# Fitting a nanobody to an archaeal chagasin-family inhibitor

A protein surface that mixes aromatic rings and prolines with charged side chains and exposed backbone poses a double problem. A binder must cover the nonpolar patches while leaving the polar groups with hydrogen-bond partners or access to water. The target here, chagasin family peptidase inhibitor I42 from Archaea, offers such a site across its strands and loops.

Target sequence: MELTKGQTLNVTLEANPSTGYSWEVVELNNNILRQIGEPEYQQISNFTSEHPVVGAPVMQNFRFEIINTGQTTLKLVYRRPWEKDAAPSNNFSVDLVVR

Starting nanobody (VHH): QVQLQESGGGLVQPGGSLRLSCIASGRTFSVSQYGWFRQVPGKERTFVSGIFARSGYAYYVNSVKGRFTISRDRAKNTVYLQMNSLKPEDTAVYYCAAFAPGTGDDYWGQGTQVTVSS

The predicted pose of the binder on its target:
Amino acid sequence: MELTKGQTLNVTLEANPSTGYSWEVVELNNNILRQIGEPEYQQISNFTSEHPVVGAPVMQNFRFEIINTGQTTLKLVYRRPWEKDAAPSNNFSVDLVVR
Amino acid sequence: QVQLQESGGGLVQPGGSLRLSCIASGRTFSVSQYGWFRQVPGKERTFVSGIFARSGYAYYVNSVKGRFTISRDRAKNTVYLQMNSLKPEDTAVYYCAAFAPGTGDDYWGQGTQVTVSS
Repeated sequence: MELTKGQTLNVTLEANPSTGYSWEVVELNNNILRQIGEPEYQQISNFTSEHPVVGAPVMQNFRFEIINTGQTTLKLVYRRPWEKDAAPSNNFSVDLVVR
Repeated sequence: QVQLQESGGGLVQPGGSLRLSCIASGRTFSVSQYGWFRQVPGKERTFVSGIFARSGYAYYVNSVKGRFTISRDRAKNTVYLQMNSLKPEDTAVYYCAAFAPGTGDDYWGQGTQVTVSS
């Protein structure tokens, strides 16, 4: 993936937090990327949700600012925060080239 | 750098109700999730319920669904566990937890005893 300094990178991943699983950043080069704020959760349908639907999937949104040129890999894992030694249930990885 | 203090445990009869409270203080803005766990003597601590700090999305182990409700008062920095239709198998020490991923840090309270006995 090719990017330019000053862009915002959005990573949006499907999660089903009914079992405590969530996406977590595990590899981030702070010299090239800066995470913006806290990760956000979005219901797939906002019109009908006054409350989250229990057991339904949601979207986790991670935002990053591109602050320097270079090459890096961004990695996230899908796991329960209390099971840090267990193998993650899923992984996300993207190679970035910032010009 | 998060401190947790539980309260609200006690002795109840089967079918009774209790509400547990967990007051969080310190660097709570870094917490992504809060949870309730329980431990029976001689066994490992097990998951009961969790809540995402920002979205308020709540989730439960199957054995408590429909009986327990986790909630959060952001203004008071307090997490609650409303426990209804209590059963003897719910007897345990209940712990509040806060999870701050990215730092690897987990924060735990000292626990509050819940006893369900006829």

Every verdict on binding rests on a computed assessment of a predicted structure, and nothing is measured. Numbering runs sequentially along each chain, with no antibody scheme. Residues belong to the binder unless marked as the target's.

## Round 1

What do Q33S in CDR1 and Y57N in CDR2 do to the starting design?

They are predicted to impair binding. Both shorten a side chain, but neither design docks reliably, so no contacts explain the result.

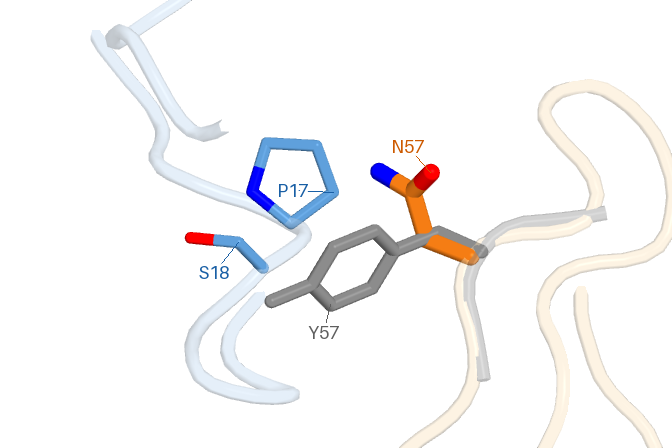
Y57N near target P17 and S18, with the old binder laid onto the new pose, the old side chain gray, the new orange and target residues blue. These views use one predicted model apiece and draw its polar contacts as dashes; the text goes by what most predictions agree on, which may be fewer bonds.

## Round 2

How does CDR3 respond to P101Y and D106P?

The modelled interaction gets weaker. Relocating a proline may reshape the loop, though there is no dependable pose to check this against.

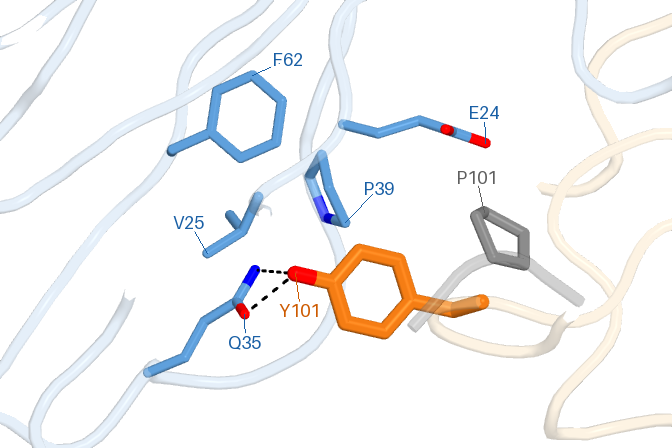
P101Y with target E24, V25, Q35, P39 and F62.

## Round 3

What follows from S30H in CDR1 with Y59K in CDR2?

Predicted binding is impaired. A small hydroxyl side chain becomes an imidazole and an aromatic ring becomes a flexible cation, but their contacts remain uncertain.

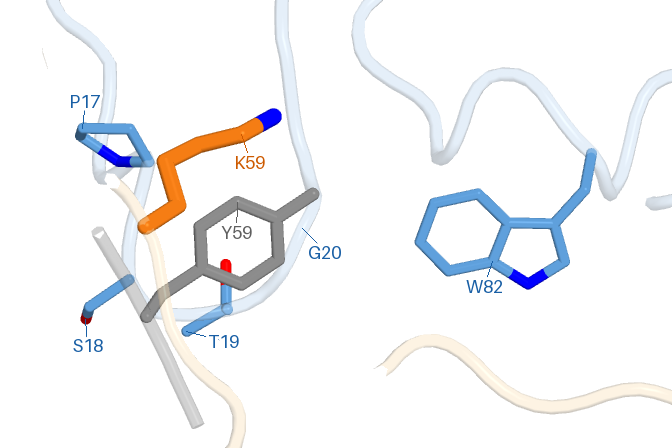
Y59K beside target P17 through G20 and W82.

## Round 4

How do F52T in CDR2 and D106Y in CDR3 fare?

They weaken the modelled interaction, again without a trustworthy pose to show why. The starting nanobody remains the best design so far.

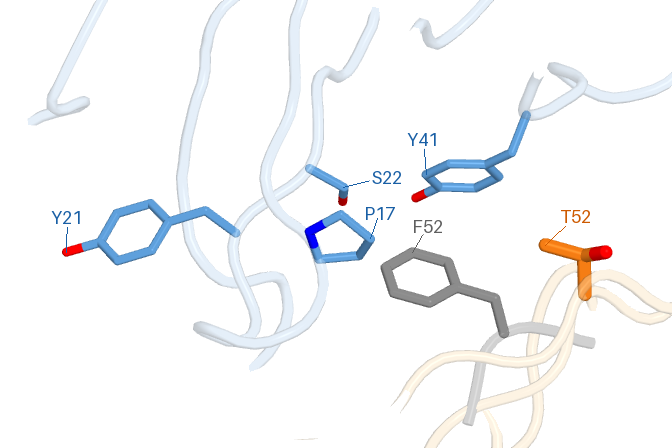
F52T with target P17, Y21, S22 and Y41.

## Round 5

What if the same positions receive F52W and D106N?

This pair is predicted to improve binding and is carried forward. A credible pose emerges: W52 lies against target P39 and Y41 and hydrogen-bonds to the latter, while N106 hydrogen-bonds to target K84 and the backbone of target P81. Both new side chains offer a donor their predecessors lack, so either may contribute.

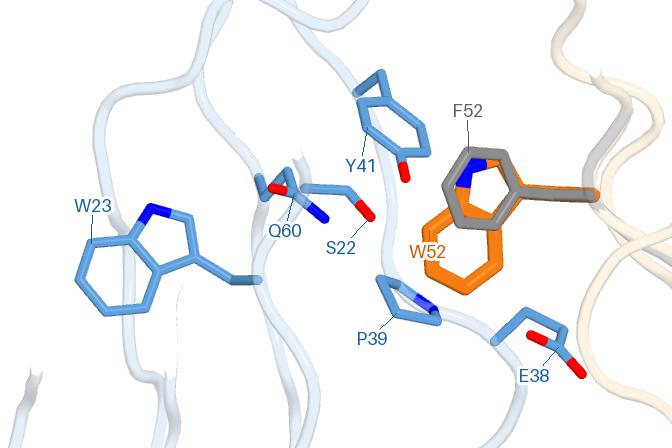
F52W near target P39 and Y41, with the old binder laid onto the new pose.

## Round 6

What happens with G102L and N106G in CDR3?

The modelled interaction weakens, and the pose becomes uncertain. Beforehand, the G102 backbone hydrogen-bonds to target R79 and K84. Leucine may disturb that geometry, while N106G removes the amide that reaches target P81 and K84.

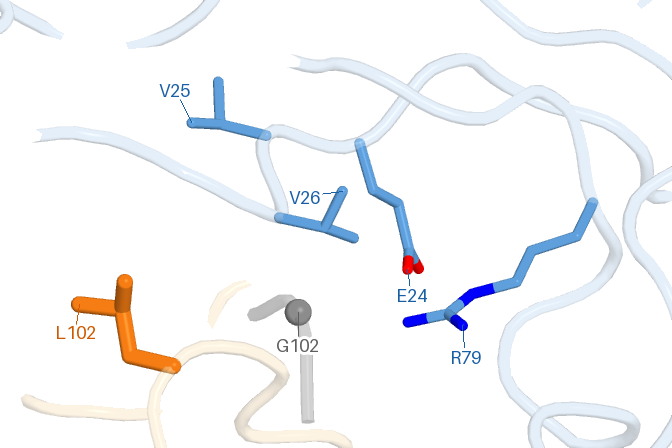
G102L near target E24, V25, V26 and R79, with the variant laid onto the earlier pose.

## Round 7

What comes of S32G in CDR1 and S55V in CDR2?

The modelled interaction gets stronger, making this the best design so far. Both serines only graze target E38. In the shifted pose, V55 rests against target Y41, plausibly a good nonpolar match, and G32 brushes the same ring.

Elsewhere, Q33 and W52 gain hydrogen bonds to the backbones of target G20 and P17, respectively. S30 settles against target E38, and Y59 leaves target P17. The benefit may come from the whole rearrangement.

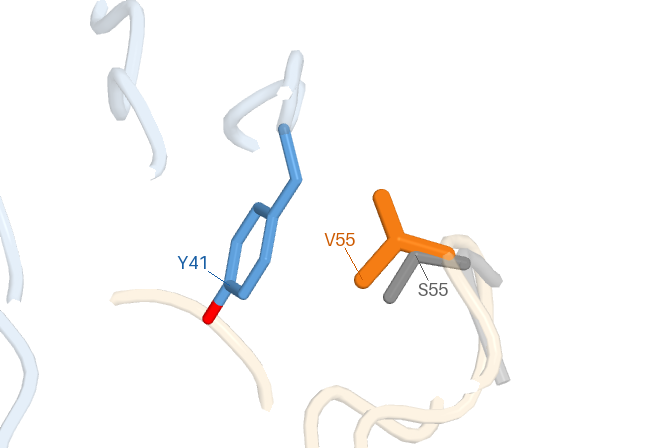
S55V beside target Y41, with the old binder laid onto the new pose.

## Round 8

How does CDR2 take Y57H and Y59N?

Predicted binding is severely impaired, and no reliable pose remains. Y57 otherwise covers target P17, S18 and V54, and Y59 covers target S18, T19, G20 and W82. Smaller, more polar side chains probably cannot replace that broad packing.

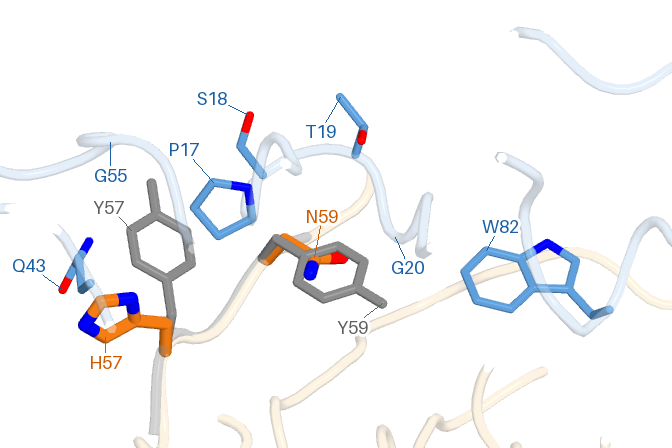
Y57H and Y59N near target P17 through G20 and W82, with the variant laid onto the earlier pose.

## Round 9

What is the effect of G32S in CDR1 with G102Y in CDR3?

The pair is predicted to impair binding. S32 presses on target Y41, and Y102 meets target Q35, E38 and P39, but the backbone hydrogen bond between G102 and target V25 disappears. P101 also leaves target P39, and F29 replaces S30 against target E38. The added bulk may cost more in loop fit than it returns in packing.

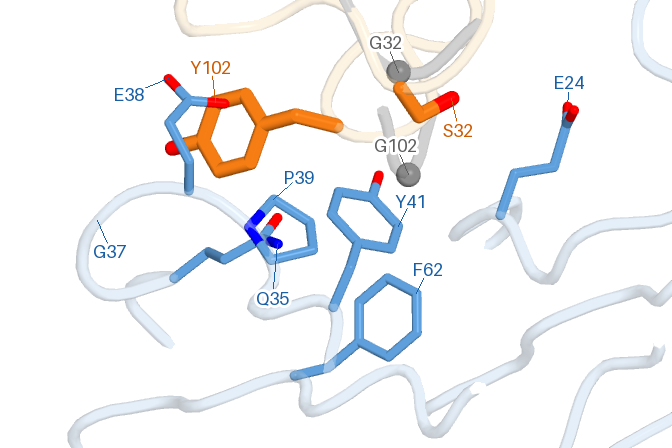
G102Y and G32S with target Q35, E38, P39 and Y41.

## Round 10

Where do F29M in CDR1 and R54Y in CDR2 lead?

The modelled interaction becomes much stronger, and both replacements are kept. Y54 packs against target Y41, which R54 only skims. M29 lightly touches target E38, whereas F29 has no steady contact.

R27 gains a salt bridge with target E38, Q33 a hydrogen bond to target S22, and W52 contact with target A15. Meanwhile S30 loosens from target E38, P101 leaves target P39, and G102 loses its bond to target V25. Aromatic pairing is a plausible contributor, but neither replacement is tested alone.

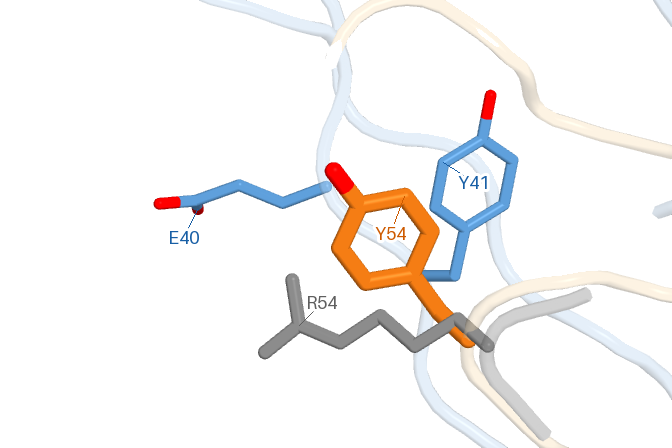
R54Y beside target E40 and Y41.

## Round 11

What do S30K in CDR1 and F99Y in CDR3 bring?

They greatly weaken the modelled interaction and leave the pose unresolved. S30 only grazes target E38, while F99 sits against target P81 and W82. An added hydroxyl may suit that nonpolar patch poorly, although the lysine could also be responsible.

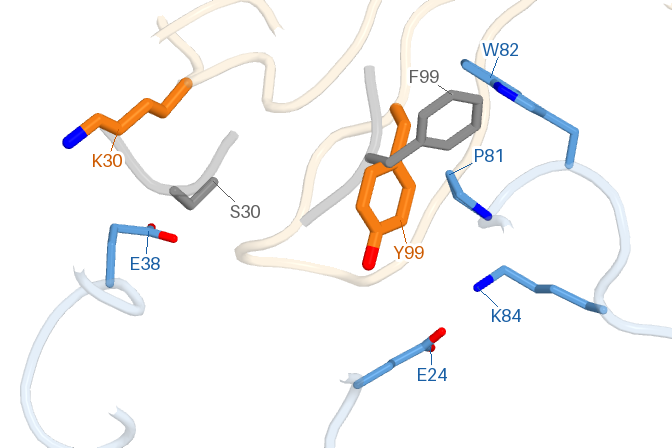
F99Y and S30K with target E38, P81 and W82.

## Round 12

How does CDR3 fare with G102L and G104L?

Binding is predicted to be far weaker. L102 turns light contacts with target Q35, P39 and F62 into packing, and M29 closes on target E38. However, L104 trades a backbone hydrogen bond to target K84 for contact with target E24, V25 and V26, and P101 loses target F62. The glycines may permit a loop shape that leucines disrupt.

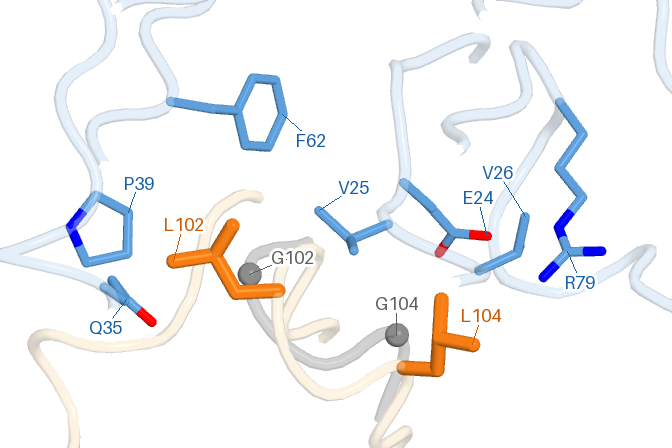
G104L and G102L with target E24 through V26, Q35, P39 and F62.

## Round 13

What results from Y57S and Y59M in CDR2?

A large loss of binding is predicted. S57 keeps target P17 and M59 keeps target T19, G20 and W82, but both lose target S18. V55 gains target P17, while W52 loses target Q60. Thinner coverage of the target loop is a likely cause.

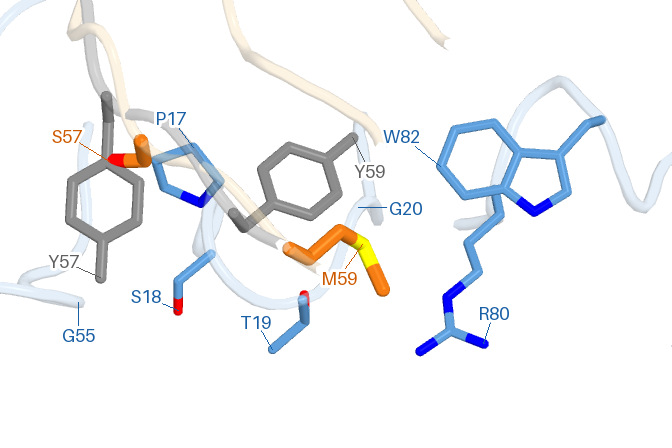
Y57S and Y59M beside target P17 through G20 and W82.

## Round 14

What about S30E in CDR1 with Y57I in CDR2?

Predicted binding is essentially unchanged, so the round 10 design stays. Like serine, E30 barely reaches target E38. I57 holds target P17 but loses target S18, while M29 packs against target E38 and the G102 backbone bonds to target Q35. A ring at position 57 seems dispensable here, unless those gains mask a cost.

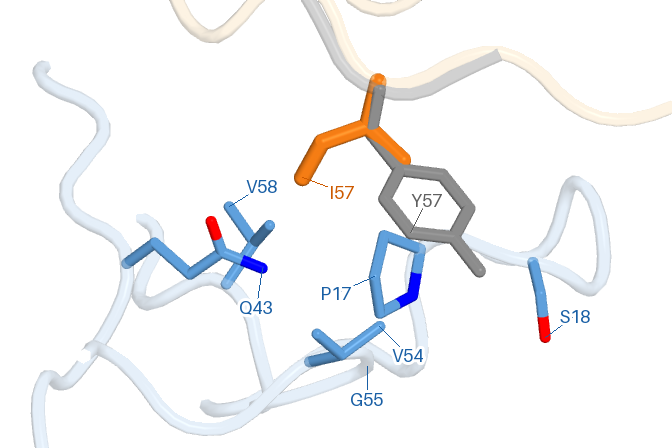
Y57I with target P17, S18 and V54.

## Round 15

How do Y57F in CDR2 and G102D in CDR3 compare?

The modelled interaction gets far weaker. Local contacts explain little: F57 retains target P17 and S18, and D102 still grazes target V25, Q35 and P39. Elsewhere, M29 and P101 gain packing on target E38 and P39, respectively, but R27 loses its salt bridge and W52 loses target A15. Since isoleucine appears tolerated at position 57, aspartate near an acidic surface is the likelier cause.

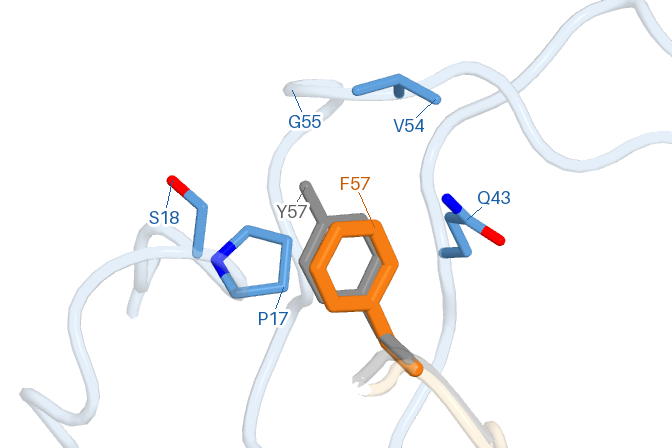
Y57F with target P17, S18, Q43, V54 and G55.

## Round 16

What happens with Q33L in CDR1 and V55I in CDR2?

Together they are predicted to impair binding sharply. L33 contacts target P81 and W82 but cannot make glutamine's hydrogen bond to target S22. Position 55 moves from target Y41 and Q43 to target P17 and V58, and W52 loses target A15, V58 and Q60. The missing bond, crowding of W52, or both may be responsible.

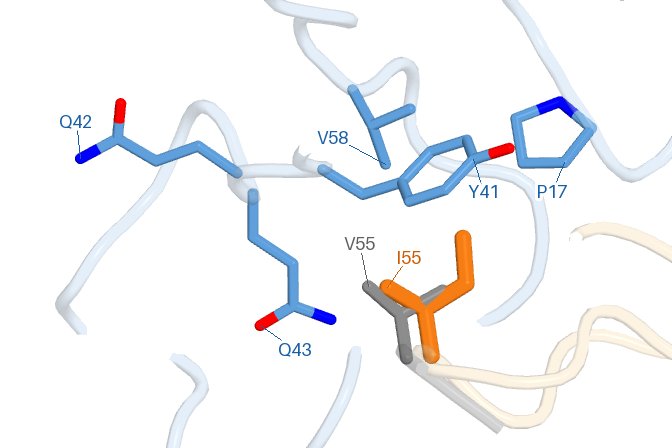
V55I with target P17, Y41, Q43 and V58.

## What this target wants from a binder

The best design overall comes from round 10. It carries F29M, S32G, F52W, R54Y, S55V and D106N, and its confidently modelled interaction is far stronger than that of the start.

Final sequence: QVQLQESGGGLVQPGGSLRLSCIASGRTMSVGQYGWFRQVPGKERTFVSGIWAYVGYAYYVNSVKGRFTISRDRAKNTVYLQMNSLKPEDTAVYYCAAFAPGTGDNYWGQGTQVTVSS

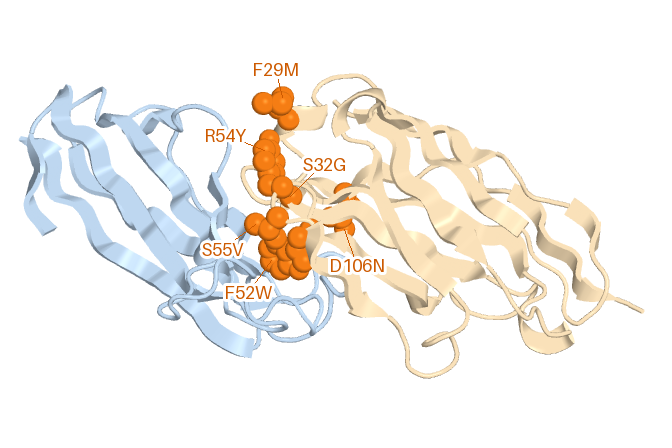
The final complex, with the target pale blue, the binder pale orange and side chains that differ from the start as orange spheres.

The predictions favor a largely aromatic CDR2. W52 spans target A15, P17, S22, Y41, V58 and Q60 and bonds to the target backbone. Y54 and a compact V55 cover target Y41. Tyrosine or possibly isoleucine at 57 covers target P17, and Y59 bridges the adjoining loop and target W82. F99 and framework F37 and F47 also surround that tryptophan.

Around this core, they favor matched polar partners: cationic R27 for target E38, and the amides Q33 and N106 for target S22 and the target P81 backbone. In CDR3, P101 and G104 use their backbones to bond to target V25 and K84, respectively.

They disfavor bulk or negative charge at G102, bulk at G104, and replacing both Y57 and Y59 with smaller residues. The pairs containing F99Y and Q33L also fare poorly. Because every replacement is tested alongside another, these preferences for individual positions remain inferences.